Side-chain substitutions in a nanobody designed against a glutaredoxin-like protein

The target was a glutaredoxin-like protein from Spizellomycetales, possibly a single domain of it, with this sequence: MRPRLSPTLTLFTKQYCGLCESAKETILRVQQKVPFVLTEVDIEQPANKEWLRKYMFDVPVLHAGDKLVGMHRFTEREVEAWVQSDEISQGNKT

The starting nanobody, numbered sequentially along its chain, was: QVQLQESGGGLVQPGGSLRLSCAASGRTVSFDIMSWFRQAPGKEREFVAVARWSRGKTFYADSVQGRFTVSRDDAKNTVYLQMNSLKPEDTAVYYCAIDDLYTPKPPPDYWGQGTQVTVSA

Structure prediction before any mutation:
């Protein structure tokens, strides 16, 4: 039986985005209670032009692993649920 | 499955105008995120414009801002790229493309075959 991988959340944001700031605060509060990796992607950075094209009108956007799980607004309860779903998806197949 | 077909390309003199069309057909595809790209010979494909129709938002590459405009006709399931004040550097094959917003990858999911635009004196 393989050990579980750490769940990964990726948050897509841009500067001067109030919803993005609120979403990050929510995710960080969940991270105090539940372990996971948080990666941020600033879609306005030059390397992220395809993400900018796709998400510029919808940030914040959140992925859990390879799955889009939420956008715009989300709650601590939703984030916790998405982390648990990602753990199950990653963790128990050999 | 989705099929996209571009049309309206051709040869035009500098300063001229063209209107490209992209007709979509096939199964239930959200046409909410539609993009135009172009590729000149020997160069990488580059972004031209994107529209998020449900939000009434558009965004253009700096090189075409103020000269190119996207629009759509919902009744015909067709989007347009109006290209004005054309320059030789606008010469390329132009592609329309559709994203599914909920696909967690950055490249568009569906592409047309392309239409050639040539701007030459």
């Amino acid at each position: 039986m393989r050990p579980r991988l750490s769940p990964t959340l990726t948050l897509f944001t841009k500067q001067y985005c109030g919803l993005c700031e609120s979403a990050k605060e929510t995710i960080l509060r969940v991270q105090q209670k539940v372990p996971f990796v948080l990666t941020e992607v600033d879609i306005e950075q030059p390397a992220n032009k395809e993400w900018l094209r796709k998400y510029m009108f919808d940030v914040p956007v959140l992925h859990a692993g390879d799955k889009l799980v939420g956008m715009h607004r989300f709650t601590e309860r939703e984030v916790e649920a998405w982390v648990q779903s990602d753990e199950i998806s990653q963790g128990n197949k050999t | 499955q989705v099929q996209l077909q571009e049309s309206g390309g051709g040869l035009v003199q500098p300063g001229g105008s063209l209107r490209l069309s992209c007709a979509a057909s096939g199964r239930t595809v959200s046409f909410d995120i539609m993009s135009w790209f172009r590729q000149a010979p020997g160069k990488e494909r580059e972004f031209v414009a994107v529209a998020r129709w449900s939000r009434g938002k558009t965004f253009y590459a700096d090189s075409v801002q103020g000269r190119f405009t996207v629009s759509r006709d919902d009744a015909k399931n067709t989007v347009y790229l109006q290209m004005n004040s054309l320059k030789p550097e606008d010469t390329a094959v132009y592609y329309c493309a559709i994203d599914d917003l909920y696909t967690p990858k950055p490249p568009p999911d569906y592409w047309g075959q392309g239409t050639q635009v040539t701007v030459s004196a």

All structures and outcomes described here were computed rather than measured, and they remain unverified predictions.

The first design changed CDR3 of the starting nanobody, the initial working design, by Asp99→Glu. Predicted affinity went down. Asp99 had formed salt bridges with the target's Arg53 and Lys54, whereas the variant could not be placed on the target with confidence. Glutamate keeps the charge but is longer by a methylene group, which suggested that the exact position of the carboxylate mattered.

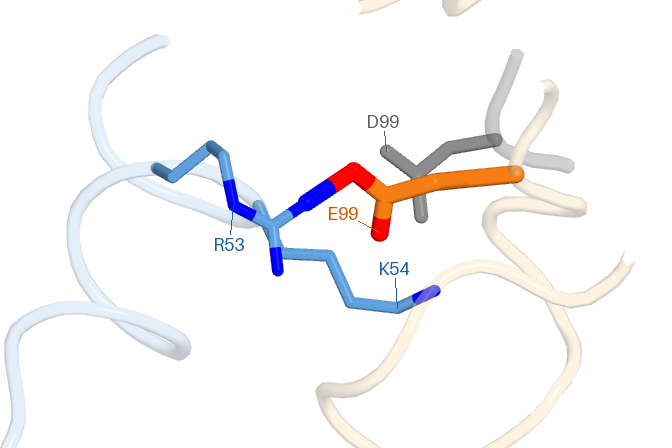
Asp99→Glu beside the target's Arg53 and Lys54, with the old side chain in gray, the new one in orange and target residues in blue. Each close-up shows one of several predicted models, with close polar atoms joined by dashes; the description keeps to bonds found in a majority of the models.

Pro106→Tyr, also in CDR3, brought a steep decline in predicted affinity. The proline had rested against the target's helical residues Glu50 and Trp51, while its backbone hydrogen-bonded to the target's Arg53. No reliable arrangement of the complex emerged with tyrosine. A compact ring that restrains the backbone probably suited this site better than a large, rotating aromatic group.

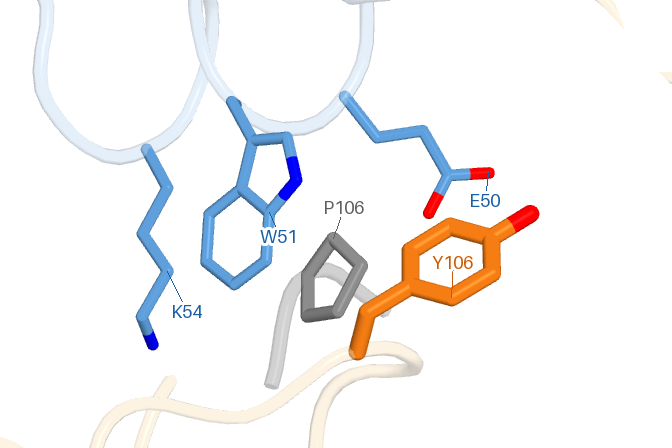
Pro106→Tyr, with the variant laid onto the earlier design's pose, near the target's Glu50, Trp51 and Lys54.

In silico, the affinity of the Pro104→Arg variant fell far below that of the working design. This CDR3 proline had lain against the target's Asp66 and Lys67. Arginine might in principle pair with the aspartate, but the variant's position on the target was uncertain. Losing proline's constraint on the loop was one plausible cause.

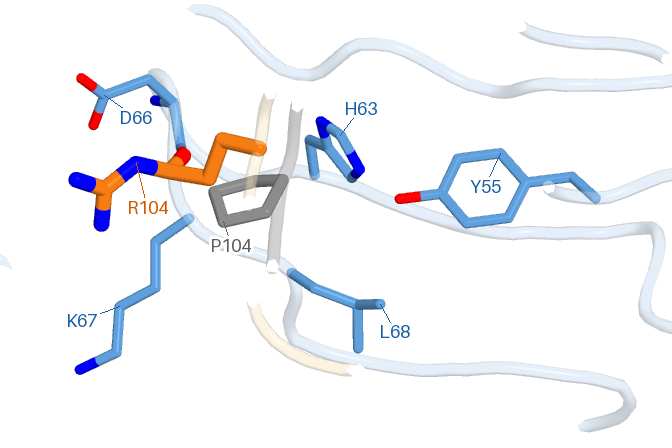
Pro104→Arg shown with the target's Tyr55, His63, Asp66, Lys67 and Leu68.

The Thr103→Tyr variant was predicted to engage the target less strongly than the working design. Thr103, in CDR3, had made a backbone hydrogen bond to the target's Lys54; tyrosine instead leaned on the target's Asp66 and Lys67. The binder's Tyr102 gained a main-chain hydrogen bond with the target's Leu68, and the binder's Pro104 exchanged its contact with the target's Asp66 for one with that leucine. Meanwhile, the binder's Asp100 lost its backbone bond to the target's Lys54, and the binder's Leu101 left the target's Met71. The bulky ring seemed to have shifted the loop, at a cost the new contacts did not repay.

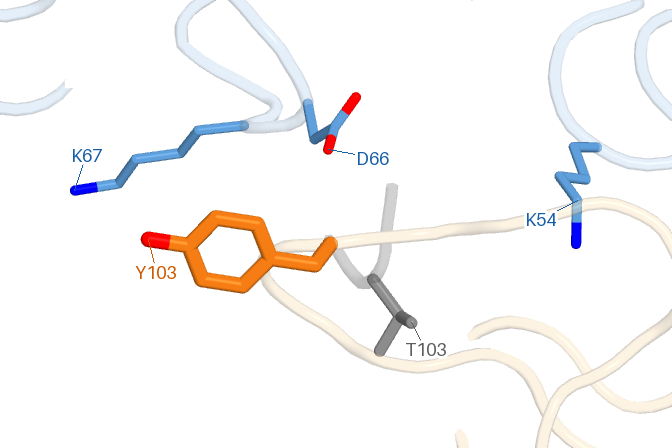
Thr103→Tyr shown with the target's Lys54, Asp66 and Lys67.

Introducing Thr103→Ser at the same position increased predicted affinity. Serine retained the backbone hydrogen bond to the target's Lys54, so the contacts alone did not explain the gain. Together with the tyrosine result, it suggested that a small side chain let the loop settle more easily against the target. This variant became the working design.

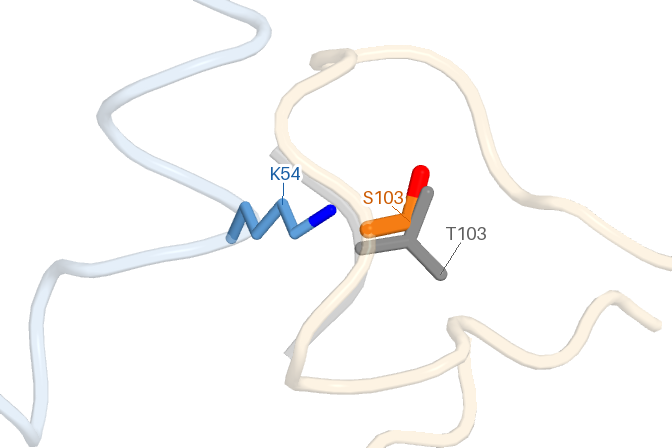
Thr103→Ser beside the target's Lys54.

Val50→Thr, in CDR2, appeared detrimental to binding in the model. Both residues lay against the target's Arg53. They are almost identical in shape, but threonine has a hydroxyl in place of a methyl group. The binder's framework residues Phe37 and Phe47 also flanked this arginine in the starting complex, so the hydroxyl may have been poorly accommodated in a largely nonpolar lining.

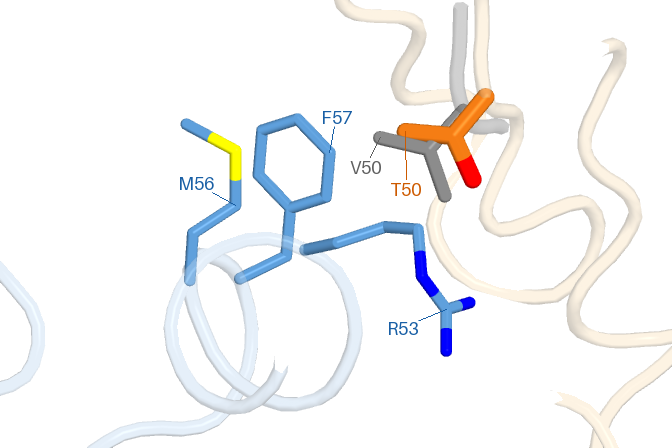
Val50→Thr shown with the target's Arg53, Met56 and Phe57.

Predicted affinity for the CDR3 variant Lys105→Trp went down. The backbone hydrogen bond from this position to the target's Lys54 survived, and the indole ring added no new contact. The cause was therefore unclear, although a rigid, bulky ring may have fitted less well than a flexible, charged chain.

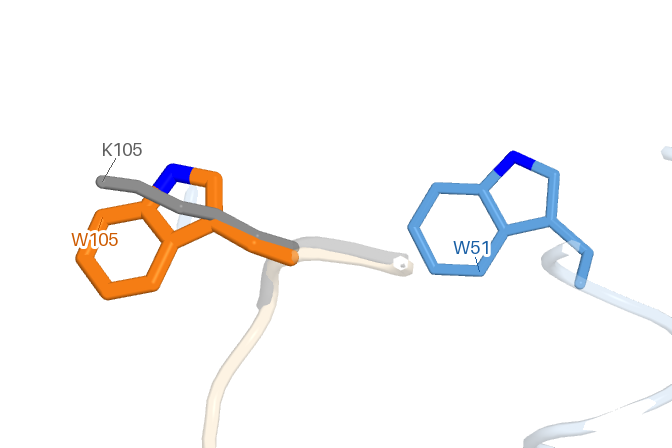
Lys105→Trp near the target's Trp51.

With Thr58→Val, in CDR2, computed affinity showed no real departure from the working design. Threonine and valine each only grazed the target's Phe57. Exchanging hydroxyl for methyl probably mattered little at the margin of the interface, in contrast to the reverse exchange at binder position 50. Thr58 was retained.

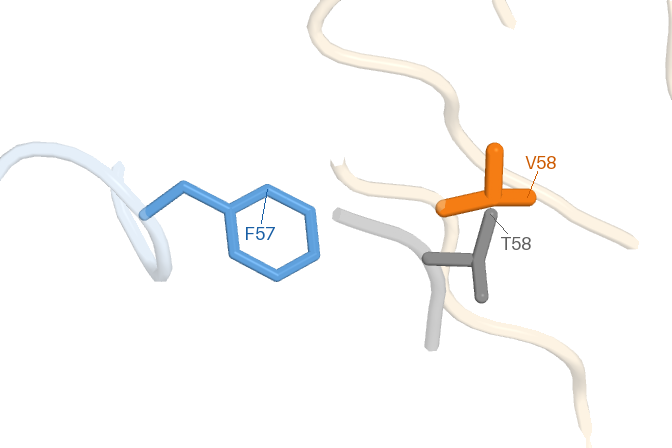
Thr58→Val beside the target's Phe57.

In silico, the affinity of the Tyr102→Leu variant improved over that of the working design. The CDR3 tyrosine had pressed against Leu68, in a strand of the target, whereas leucine made only glancing contact with it. Better packing thus did not account for the result; the smaller residue may have given the rest of the loop more room. Leu102 joined Ser103 in the working design.

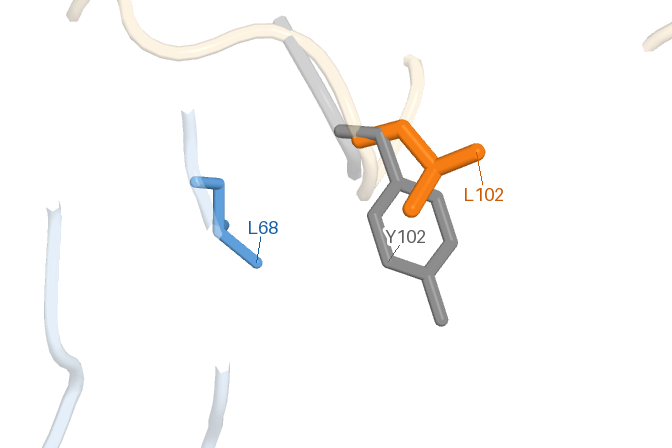
Tyr102→Leu beside the target's Leu68.

The Lys57→Ile variant was predicted to engage the target far less strongly than the working design. Both side chains at this CDR2 position touched the target's Phe57, leaving so large a loss without an obvious explanation. Lysine can lay its methylene groups along an aromatic ring while keeping its charge in water, and the short, branched isoleucine may have been a poor substitute despite being more hydrophobic.

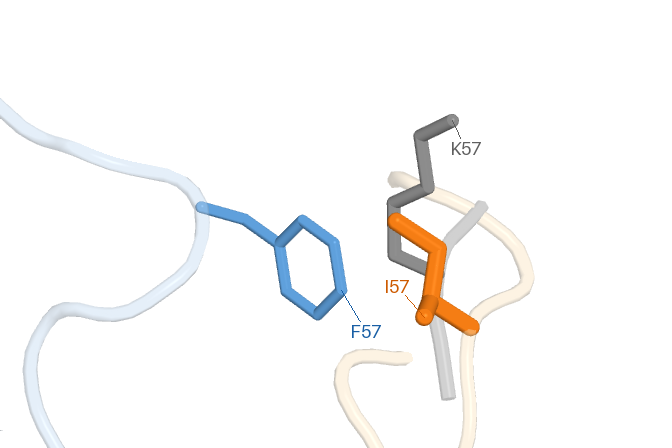
The binder's Lys57→Ile substitution beside the target's Phe57.

Introducing Pro107→Glu into CDR3 increased predicted affinity. The proline had only brushed the target's Glu50 and Arg53. The new glutamate lay close to Glu50, a pairing of like charges that would ordinarily be unfavorable, but the binder's Asp99 gained a packing contact with the target's Lys54. Releasing the proline may have let the loop adjust, or the added negative charge may have suited the basic residues of the target helix. The substitution was carried into the working design.

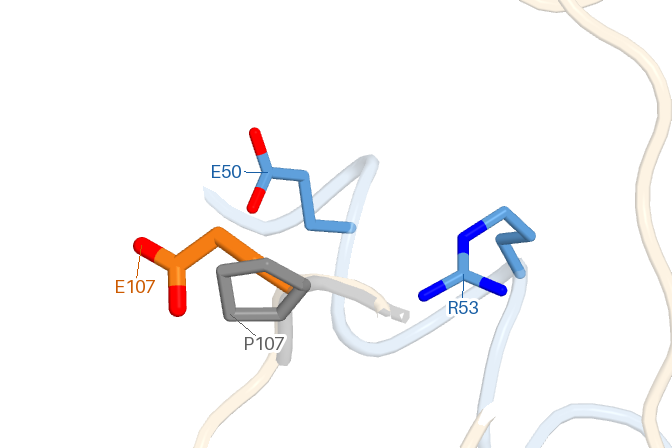
Pro107→Glu shown with the target's Glu50 and Arg53.

Leu101→Ile, in CDR3, appeared inconsequential for predicted binding. By this stage Leu101 lay only loosely against the target's Leu68 and Met71, and isoleucine made firmer contact with Met71. That contact brought no clear benefit, suggesting that either aliphatic shape served. Leucine stayed in the working design.

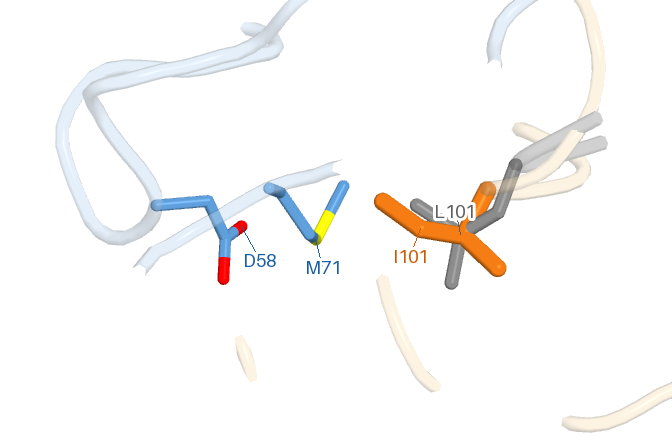
Leu101→Ile shown with the target's Asp58 and Met71.

Predicted affinity for the Lys105→Arg variant stayed about the same. Like lysine and tryptophan, arginine at this CDR3 position kept the backbone hydrogen bond to the target's Lys54. Since only tryptophan had carried a penalty, a long, flexible, basic side chain seemed to suit the site. Lys105 was kept.

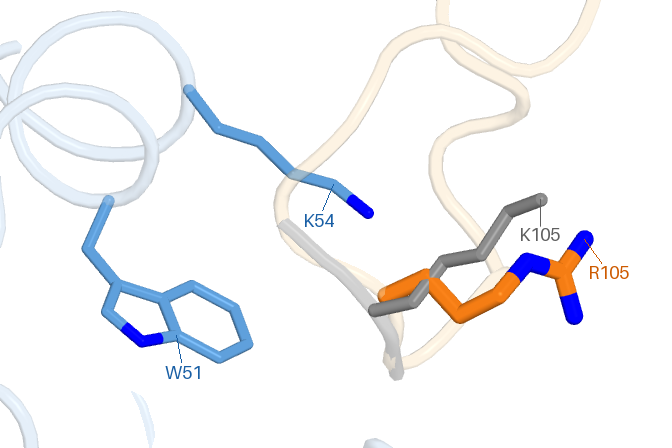
Lys105→Arg shown with the target's Trp51 and Lys54.

Arg52→Glu, in CDR2, produced a decline in computed affinity from the working design. The arginine had lain against the target's Phe57 and formed a salt bridge with the neighboring Asp58. Glutamate still touched the ring but could not pair with an aspartate. The binder's Arg55 also lost its hydrogen bond to the target's His72, and the binder's Asp99 no longer rested on the target's Lys54. Loss of the salt bridge probably loosened the fit beyond the substituted position.

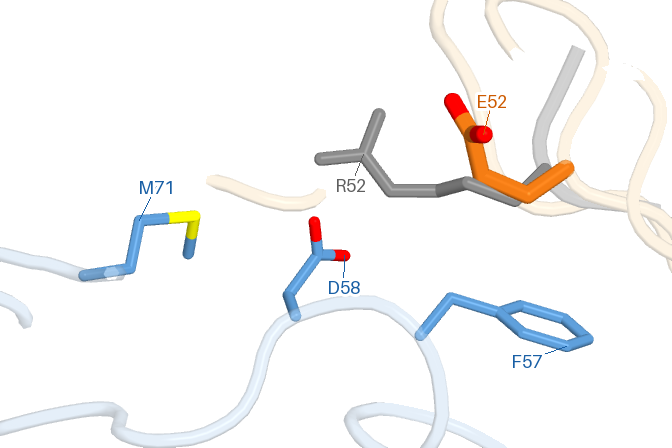
Arg52→Glu shown with the target's Phe57, Asp58 and Met71.

In silico, the affinity of the Asp100→Pro variant declined relative to the working design. This CDR3 aspartate had made only slight contact with the target's Lys54, and proline made no persistent contact at all. The binder's Asp99 gained a salt bridge with that lysine, but the binder's Pro106 came away from the target's Glu50. Proline restricts backbone angles and lacks an amide hydrogen, so it may have distorted the loop.

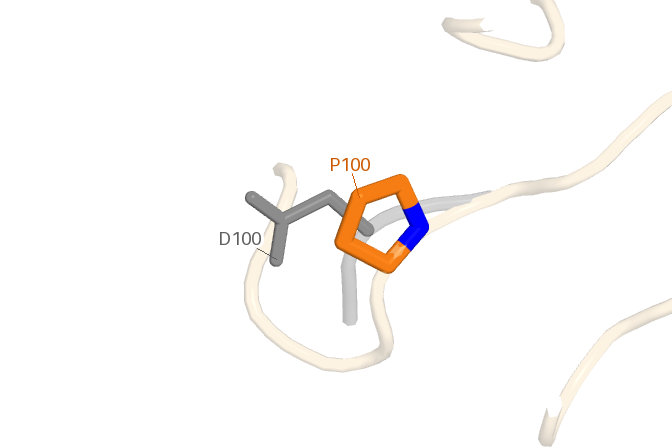
Close-up of Asp100→Pro, with no target residue near enough to be drawn.

The Pro104→Lys variant was predicted to engage the target less strongly than the working design. Lysine preserved this CDR3 position's contact with the target's Asp66 and added a salt bridge to it. Exposed salt bridges often contribute little, because both partners give up favorable interactions with water. As arginine had also fared poorly here, proline's shaping of the loop seemed more valuable than a complementary charge.

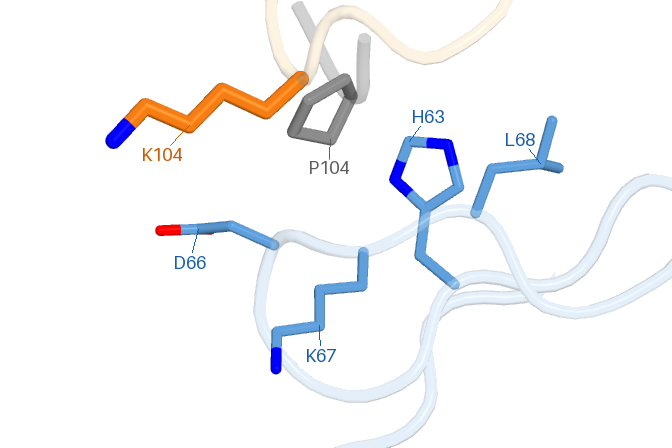
Pro104→Lys shown with the target's His63, Asp66, Lys67 and Leu68.

Introducing Asp99→Ile into CDR3 decreased predicted affinity. Isoleucine still touched the target's Lys54 but could not form the salt bridge with the target's Arg53. That arginine also lost its hydrogen bonds to the binder's Ser35, in CDR1, and to the backbone of the binder's Pro106, along with its contact with the binder's Val50. New contacts, from the backbone of the binder's Asp100 to the target's Lys54 and from the binder's Leu101 to the target's Tyr55, did not compensate. Taken with the glutamate result, this suggested that both the charge and the short reach of aspartate held the target's Arg53 in place.

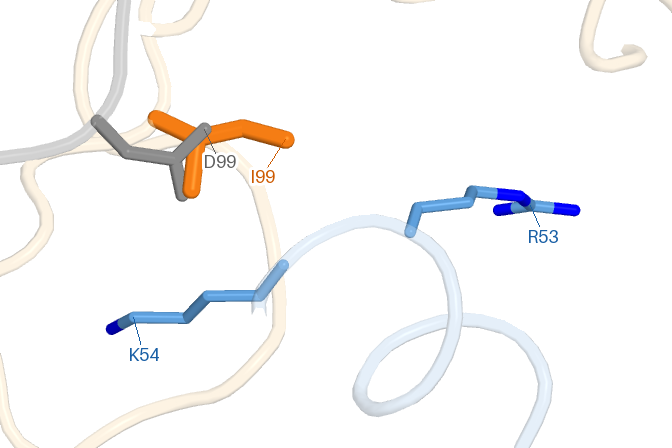
Asp99→Ile shown with the target's Arg53 and Lys54.

Arg52→Leu, in CDR2, appeared severely detrimental to binding in the model. Arginine had both covered the target's Phe57 and paired with the target's Asp58; with leucine, no dependable placement of the binder was found. Neither glutamate nor leucine could supply that salt bridge, a likely reason for both losses, although the contacts did not show why leucine fared worse.

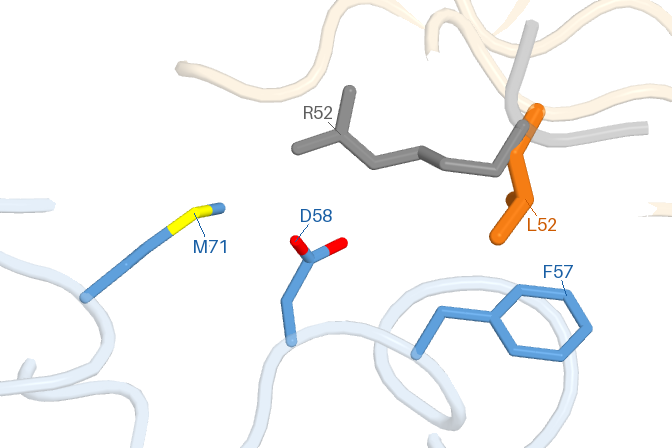
Arg52→Leu, with the variant laid onto the earlier design's pose, near the target's Phe57, Asp58 and Met71.

The best design overall carried Tyr102→Leu, Thr103→Ser and Pro107→Glu, all in CDR3. Its predicted affinity was far higher than that of the starting nanobody, and its interface was modelled with confidence. Its sequence was: QVQLQESGGGLVQPGGSLRLSCAASGRTVSFDIMSWFRQAPGKEREFVAVARWSRGKTFYADSVQGRFTVSRDDAKNTVYLQMNSLKPEDTAVYYCAIDDLLSPKPEPDYWGQGTQVTVSA

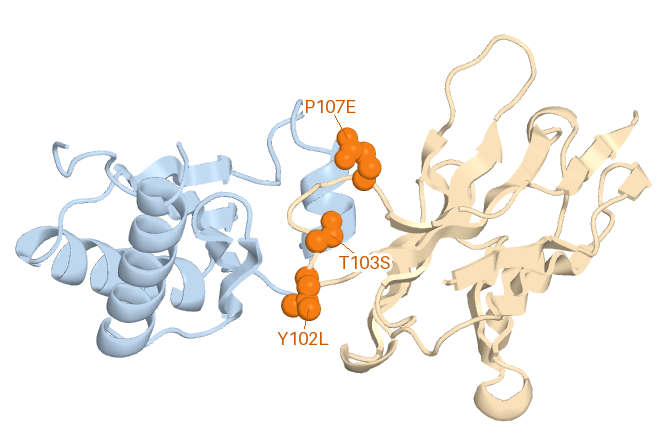
The whole final complex, with the target in pale blue, the binder in pale orange and the side chains that differ from the start as orange spheres.

The predictions favored a binder that enclosed the target's Arg53, with a short acidic residue, Asp99, to pair with it, Ser35 to hydrogen-bond to it, and nonpolar Phe37, Phe47, Val50 and Pro108 around it. At the target's Phe57 and Asp58, they favored long, basic side chains: the binder's Arg52 and Arg55 met both residues, and its Lys57 lay against the ring, while its Phe59 covered the target's Met56 and Phe57. Of these binder residues, only Val50, Arg52, Lys57 and Asp99 were tested by substitution.

In CDR3, the predictions favored keeping Pro104 against the target's Asp66 and Pro106 against the target's Glu50 and Trp51, with a small Ser103 and a flexible, basic residue at 105 presenting their backbones to the target's Lys54. Leucine was preferred at binder position 102 and glutamate at 107, while positions 58 and 101 tolerated conservative exchanges. The changes to avoid were large aromatic rings at 103, 105 or 106, basic residues at 104, proline at 100, a hydroxyl at 50, loss of the positive charge at 52 or 57, and a longer or uncharged residue at 99. Added contacts alone were a poor guide to predicted affinity, which seemed to depend more on how the whole loop fitted the target.